Changing a minibinder against a bacterial DUF2064 domain-containing protein

The target is a bacterial DUF2064 domain-containing protein, or one domain of it: MTSRERLVTVARGGTPDQSPTIGQDALLVPLDRIVATLASNPDQAVLAVIPSPLTVALKQDLDIFNELESDPEAGNQTLDRLVATTQVAINDALHAGADGICYLIEGASPDVSTPMQYGGFFLERDREILAAITDARFNLIAIAGTSEPYIDFVSDLPAHAFAWQTESGWTPARVAELRTGALAANHSEAHIQFSNSAFEQMRHTQEANAKS

The starting binder is: MKIVYKIRKNEGISPELLIQYGYFLYYLVRSFLKISGGDPDKLEMEMEFDEDGNLLVIFDAPIKDPEELDERIEKEKKRVEEYENKNIKFEKV

The predicted pose of the binder on its target:
Amino acid sequence: MTSRERLVTVARGGTPDQSPTIGQDALLVPLDRIVATLASNPDQAVLAVIPSPLTVALKQDLDIFNELESDPEAGNQTLDRLVATTQVAINDALHAGADGICYLIEGASPDVSTPMQYGGFFLERDREILAAITDARFNLIAIAGTSEPYIDFVSDLPAHAFAWQTESGWTPARVAELRTGALAANHSEAHIQFSNSAFEQMRHTQEANAKS
Amino acid sequence: MKIVYKIRKNEGISPELLIQYGYFLYYLVRSFLKISGGDPDKLEMEMEFDEDGNLLVIFDAPIKDPEELDERIEKEKKRVEEYENKNIKFEKV
Repeated sequence: MTSRERLVTVARGGTPDQSPTIGQDALLVPLDRIVATLASNPDQAVLAVIPSPLTVALKQDLDIFNELESDPEAGNQTLDRLVATTQVAINDALHAGADGICYLIEGASPDVSTPMQYGGFFLERDREILAAITDARFNLIAIAGTSEPYIDFVSDLPAHAFAWQTESGWTPARVAELRTGALAANHSEAHIQFSNSAFEQMRHTQEANAKS
Repeated sequence: MKIVYKIRKNEGISPELLIQYGYFLYYLVRSFLKISGGDPDKLEMEMEFDEDGNLLVIFDAPIKDPEELDERIEKEKKRVEEYENKNIKFEKV
């Protein structure tokens, strides 16, 4: 069983020859590296790293919270443009042959947003983006944050696997109470998001509940 | 069963922001249904404004333990107040 086949088996709810590990069985690459990475790594899964609209806004240093609260029409237009750009990037990645995406969510945590801001402004947009691509071979959601991120909201988003930083205070048993599917906990340090060598082996949510 | 929450109009809160708070409540109820073994896909929601400009958020779903939902909503309301340093005014009707 190849690494790609192992991940696809997990996505179908099947039993692979061994539990996969993100960072070993999948290559997380930027959009412009997909074709070259596929050519050099024929047996591994290739996931395009796609930041969420809020993550893009943060990286571009946009004053999105102030805009949403003081001029909601303009703030929502900004988010809608970021959603459209994100959807184009996802389409480009899948057409280039990526097995799926790694959807990176930053800012779903108290150091950036409140639960009301995240749940009210961004979550429906994340859902719209991800619900449109559930037929990809393997999608991963990756939730950044070490200050108790809002996993209770973002765990409901549609994907084959769900990753978070264990330094967040969220245990696999807590996460397994909130969603089904594959769990990909990451033992990153607080200042390093999702170290490839620090992913645990993937666990189905029922396995995580039984071990707690 | 139907459950109605009212989000009160306060100074500085636009109708657009009230609708965003309605989506926050939607995702709270959806999460509760999932945790309690319900079916979140059977959750129906409608939003409408009353005569005073408050937002009514109307949920219809099979809810096994409405008191447990009320406790969850109150916990999240306190969490919002703690992080936003704001008085959020929403209540069950």

All structures and outcomes below come from a structural model and are plausible predictions that no experiment has checked.

What does Y27L/K86N do to the starting binder, our first reference? Binder Tyr27 rests against target Leu123 and Glu124 and hydrogen-bonds to Glu124 and Arg127, while binder loop residue Lys86 pairs with target Glu69. The variant ranks far lower, and the model cannot place it reliably. Lost polar contacts could be responsible, but the two changes cannot be separated.

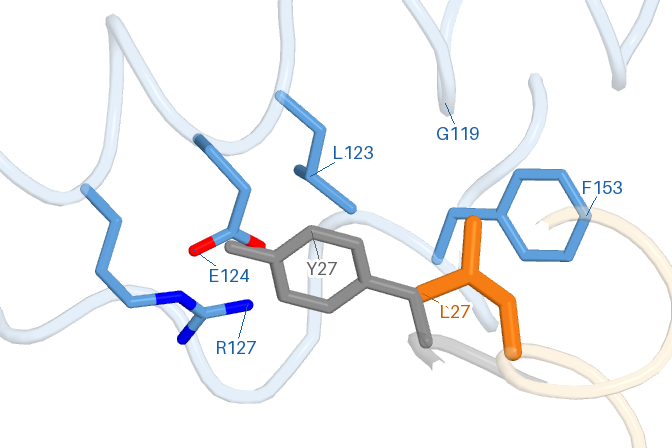
Y27L, with the old side chain gray, the new one orange, and target residues including Leu123, Glu124 and Arg127 blue. Dashes in these pictures mark polar contacts in a single prediction; a bond that most other predictions lack is treated as absent in the text.

How does L28F/F90G fare? Leu28, in the binder's first helix, grazes target Phe153, and Phe90, in its fourth strand, has no lasting target contact. This pair is predicted to bind worse. No dependable complex emerges; a bulkier residue 28 might crowd the interface, or glycine might weaken the strand.

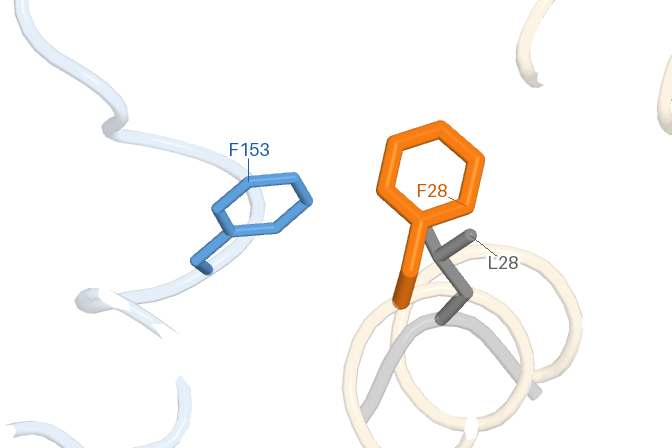
L28F beside target Phe153.

What happens with R30Q? Arg30, in the binder's first helix, forms a salt bridge with target Asp156 but lies near the like-charged target Arg127. The change is predicted to destabilize the complex greatly, leaving its arrangement uncertain. Neutral glutamine removes both attraction and repulsion, so the bridge probably matters more.

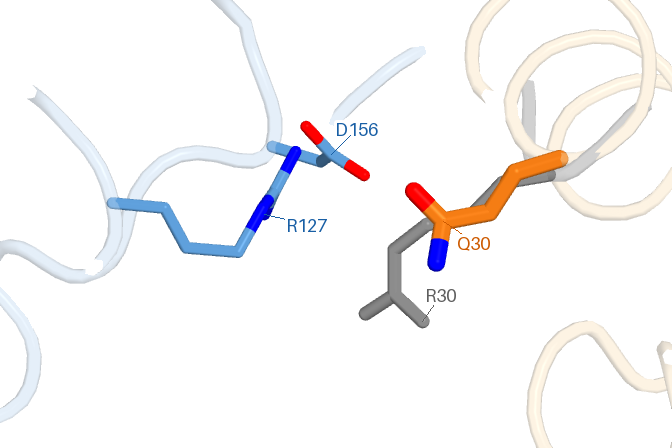
R30Q near target Arg127 and Asp156.

What if S14A/R30D reverses that charge? Binder loop residue Ser14 only brushes target Pro72, while binder Arg30 bridges to target Asp156. By the model, this variant is far less likely to bind, and it finds no convincing placement. Repulsion from target Asp156 may outweigh any attraction to Arg127, though the loop change could contribute.

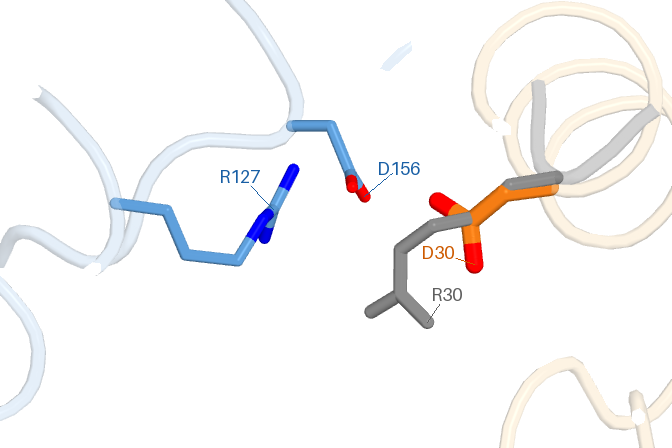
R30D laid onto the earlier design's pose, with target Arg127 and Asp156.

Where does Y27F/E84G rank? It removes the binder Tyr27 hydroxyl that bonds to target Glu124 and Arg127, along with the second-helix Glu84 side chain, which bonds to target Thr114 and touches Met116. It ranks lower. Without a trustworthy structure, the cause could be either set of lost bonds or glycine's tendency to loosen a helix.

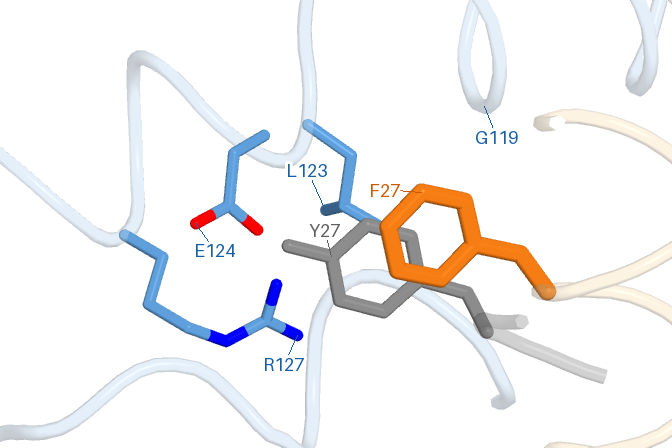
Y27F among target Leu123, Glu124 and Arg127.

What follows from R30K/R79V? Binder Arg30 pairs with target Asp156, and Arg79, in the binder's second helix, touches target Pro115 and pairs with Asp152. The combination is computed to be strongly unfavorable, with no reliable docking. Lysine keeps the charge but has less reach, and valine cannot form a salt bridge, so either may be at fault.

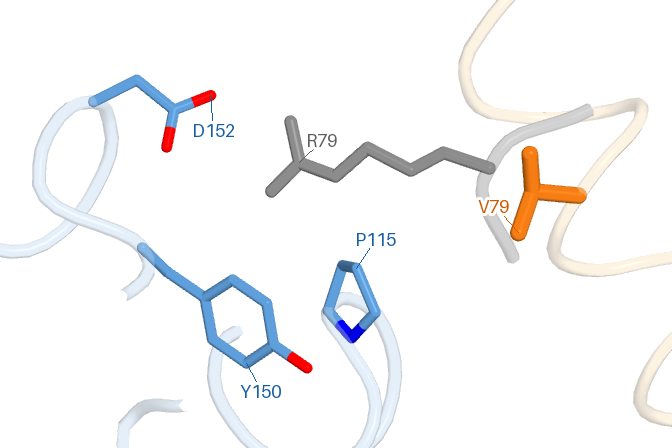
R79V laid onto the earlier design's pose, with target Pro115, Tyr150 and Asp152.

How does V80D affect the complex? Val80, in the binder's second helix, lies against target Met116. The change is predicted to stabilize the complex, and this variant becomes the reference. Asp80 keeps that contact and adds hydrogen bonds to target Thr114 and the Met116 backbone, while binder Tyr23 now meets target Glu124. A carboxylate probably suits this spot because a target helix begins here, exposing backbone donors that valine cannot use.

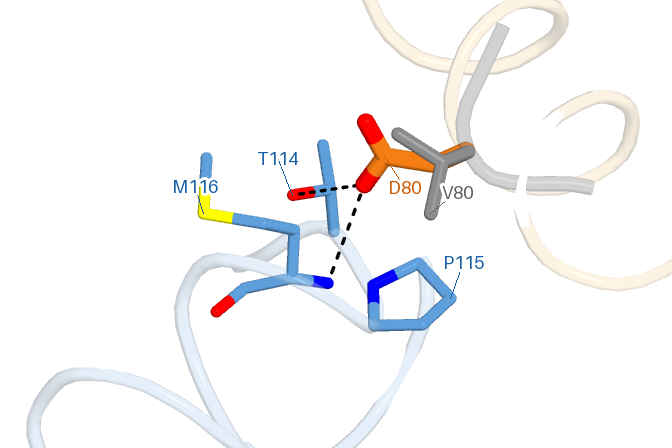
V80D beside target Thr114, Pro115 and Met116.

What comes of F24L/L28V, both in the first helix? Binder Phe24 nestles among target Pro115, Met116 and Phe153, and binder Leu28 now also leans on Phe153. Predicted binding is much worse, and the model settles on no clear complex. Shrinking both side chains probably leaves this hydrophobic patch poorly filled, although their separate shares are unknown.

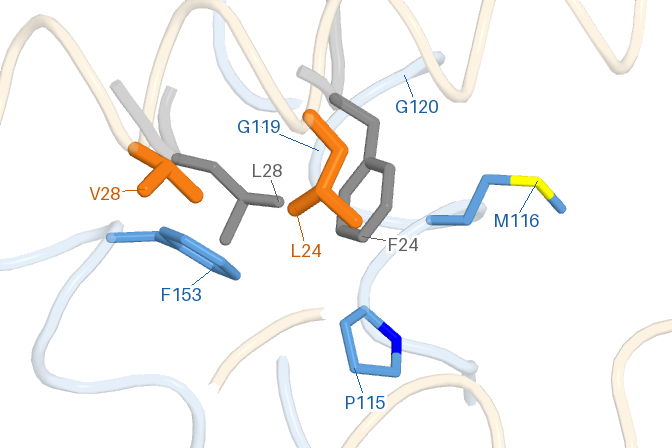
F24L/L28V with target Pro115, Met116 and Phe153.

What about Y26K/E84S? In the reference, neither binder Tyr26, in the first helix, nor binder Glu84 keeps a consistent target contact. The variant ranks higher, and both changes carry forward. Lys26 forms a salt bridge with target Glu124 and Ser84 skims target Thr114, while binder Tyr27 loses its bond to target Arg127. The new charge pair is a plausible reason, but neither change is tested alone.

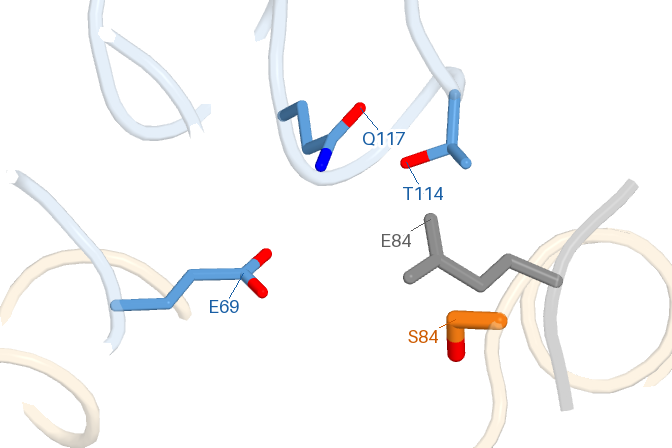
E84S near target Glu69, Thr114 and Gln117.

Does L17R/S31K alter the ranking? In the binder's first helix, Leu17 contacts target Phe121 and Ser31 just reaches target Asp152. The ranking is about the same, so the reference stays. Arg17 pairs with target Glu69 and Lys31 with target Asp152. Binder Lys34 bonds to the target Leu178 backbone, and binder Arg79 replaces Arg72 as a partner of Asp152. The new pairs may merely repay the cost of taking charges out of water.

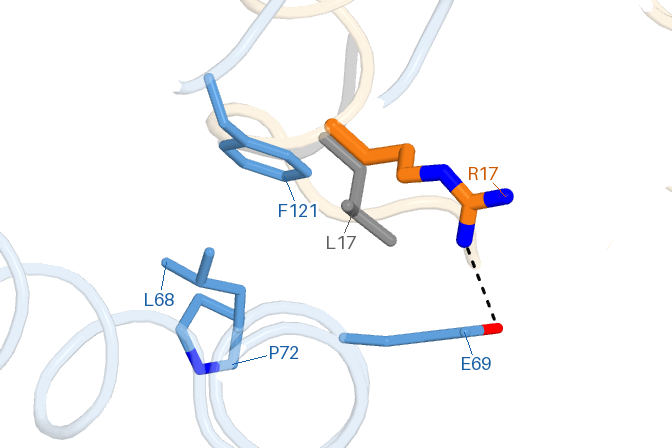
L17R among target Glu69, Pro72 and Phe121.

What does Y27E do? Binder Tyr27 currently touches target Leu123, Glu124 and Phe153 and hydrogen-bonds to Glu124. The change is computed to be unfavorable. Glu27 contacts target Gly119, Leu123 and Phe153 and gains a salt bridge with Arg127, but it sits close to target Glu124 and Asp156, whose repulsion likely outweighs that gain.

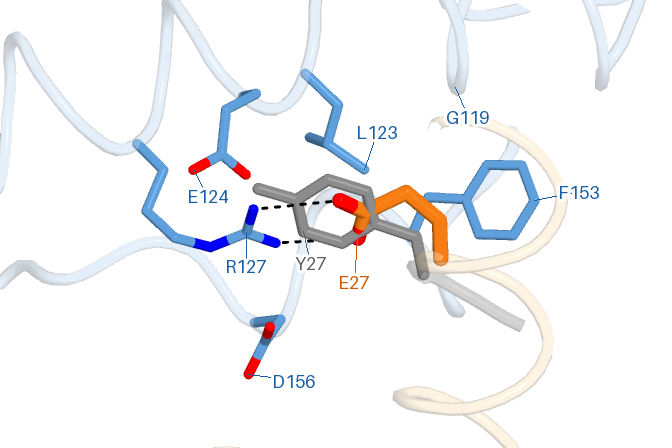
Y27E with target Glu124, Arg127 and Asp156.

How does R30N compare with the reference? Binder Arg30 still bridges to target Asp156, close to Arg127. This variant ranks far lower. Asn30 holds no lasting contact, and the binder shifts: its Tyr23, Lys26 and Tyr27 lose interactions with target Glu124, and its Lys34 approaches the like-charged target Arg127. New contacts with target Gly119 and the Phe153 backbone apparently cannot compensate, suggesting that Arg30 helps position the whole helix.

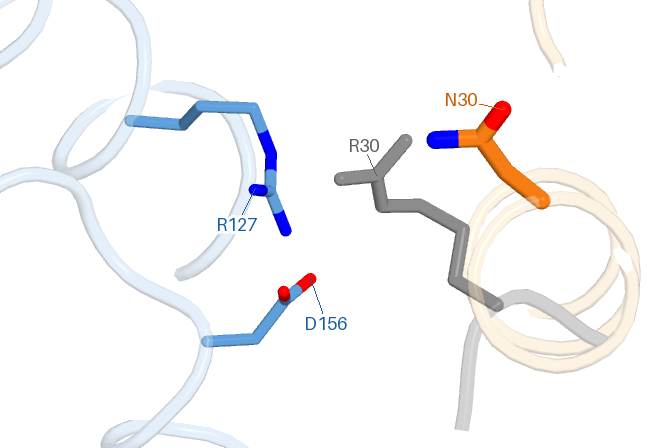
R30N beside target Arg127 and Asp156.

What is the effect of Q20P/D80E? Gln20, in the binder's first helix, lies over target Gly120 and Phe121, while binder Asp80 bonds to target Thr114 and touches Met116, now without the backbone bond. The variant is predicted to bind far better and becomes the reference. Both positions keep their contacts, and Glu80 restores the bond to the target Met116 backbone. Binder Leu17 gains target Pro72, binder Tyr27 bonds again to target Arg127, and binder Arg72 releases target Asp152. Glutamate's longer reach may help, as may compact proline against a nonpolar surface, but the credit cannot be divided.

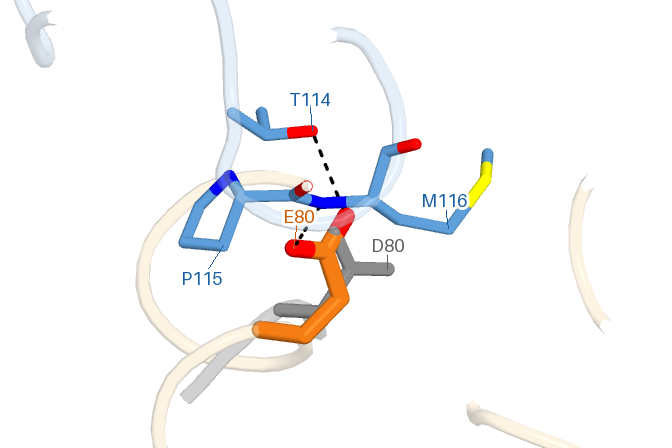
D80E with target Thr114, Pro115 and Met116.

Where does L17K/Y27A land? Binder Leu17 touches target Glu69 and Pro72. Binder Tyr27 spans target Leu123, Glu124, Phe153 and Asp156, bonding to Glu124 and Arg127. By the model, binding is about as likely as before, and the reference stands. Lys17 keeps target Pro72 and engages Glu69 through a salt bridge and a backbone bond, while Ala27 retains only target Phe153. Binder Lys26, Arg30 and Lys34 add contacts with target Glu124, Arg127 and Leu178, respectively, so gains may offset losses.

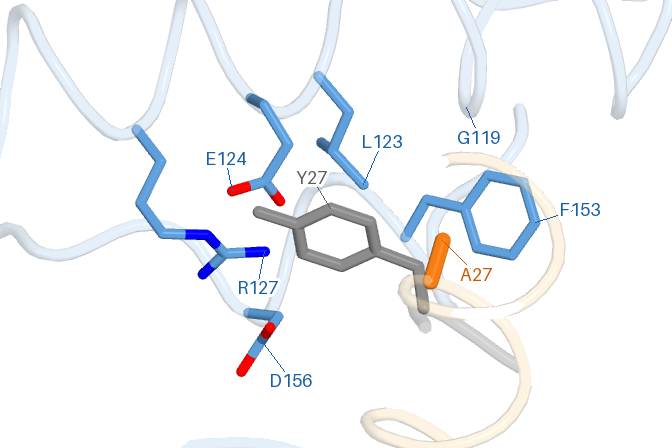
Y27A among target Leu123, Glu124, Arg127 and Phe153.

And Y27D? It replaces the same binder tyrosine, with its broad packing and bonds to target Glu124 and Arg127. The change is predicted to destabilize the complex. Asp27 touches target Gly119, Leu123 and Phe153 without those bonds, while binder Arg30 and Arg79 settle against target Arg127 and Pro115, respectively. As with glutamate, negative charge probably sits poorly in this partly hydrophobic, partly acidic site.

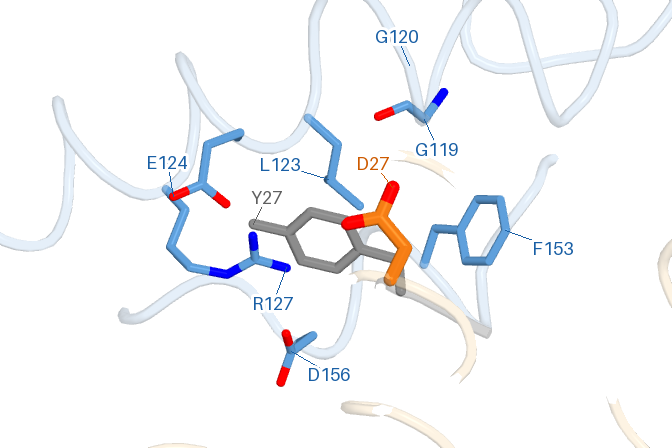
Y27D with target Gly119, Leu123, Phe153 and Asp156.

What does Y27A do alone? Again the binder gives up the tyrosine that reaches from target Leu123 to Asp156, but this time it keeps Leu17. Predicted binding is essentially unchanged, and the reference is retained. Ala27 touches only target Phe153, and binder Lys26, Arg30 and Lys34 make the same added contacts as in L17K/Y27A. The tyrosine thus appears dispensable in this reference even without Lys17, perhaps because its neighbors compensate.

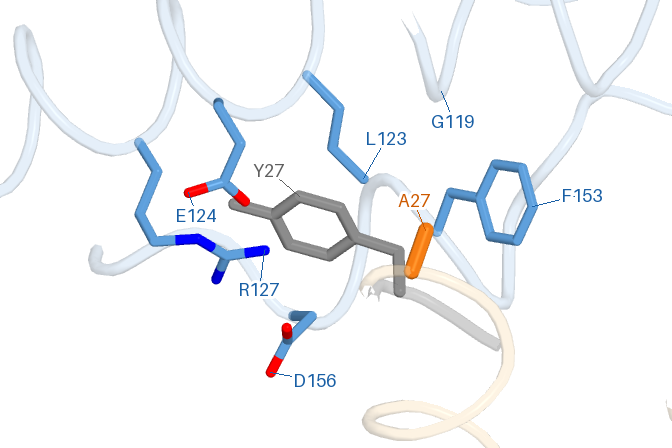
Y27A near target Glu124, Arg127, Phe153 and Asp156.

How does R79Q fare? Binder Arg79 forms a salt bridge with target Asp152. The variant ranks about level with the reference and is not adopted. Gln79 has no persistent contact and binder Tyr83 leaves target Pro110, but binder Arg72 takes over the bridge to Asp152, which probably cushions the loss.

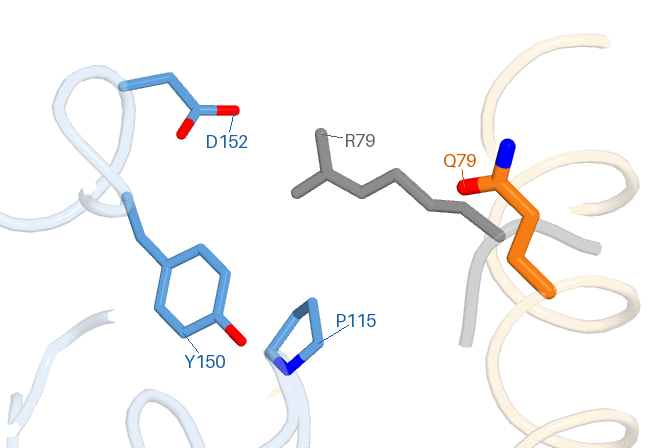
R79Q beside target Pro115, Tyr150 and Asp152.

The best design overall carries Q20P/Y26K/V80E/E84S, ranks far higher than the start, and has a confidently predicted interface: MKIVYKIRKNEGISPELLIPYGYFLKYLVRSFLKISGGDPDKLEMEMEFDEDGNLLVIFDAPIKDPEELDERIEKEKKREEEYSNKNIKFEKV

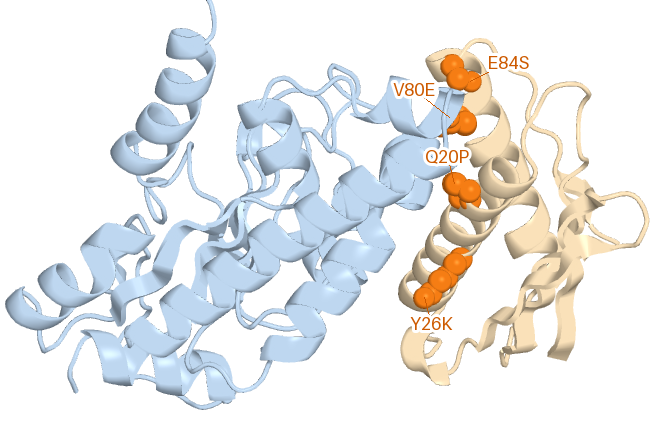
The final complex, with the target pale blue, the binder pale orange, and side chains that differ from the start as orange spheres.

The predictions favor a binder whose first helix covers the target's nonpolar patch and sets positive charges against the nearby acids. Binder Phe24 and Leu28 supply hydrophobic bulk at target Phe153, with Phe24 also reaching Pro115 and Met116, and compact binder Pro20 fits over target Gly120 and Phe121. Binder Arg30, facing target Asp156, is the clearest requirement, accompanied by binder Lys34 at the same acid and Lys26 at target Glu124. On the second helix, the model favors a carboxylate at position 80, glutamate in the best design, to accept hydrogen bonds from target Thr114 and the Met116 backbone. Target Asp152 seems equally served by binder Arg72 or Arg79, and binder position 27 accepts tyrosine or alanine in the final design.

The predictions argue against neutral amides or an acid at binder position 30, acids at position 27, and shrinking positions 24 and 28 together. Extra positive charges at binder positions 17 and 31 form salt bridges but bring no predicted gain in the combinations tried.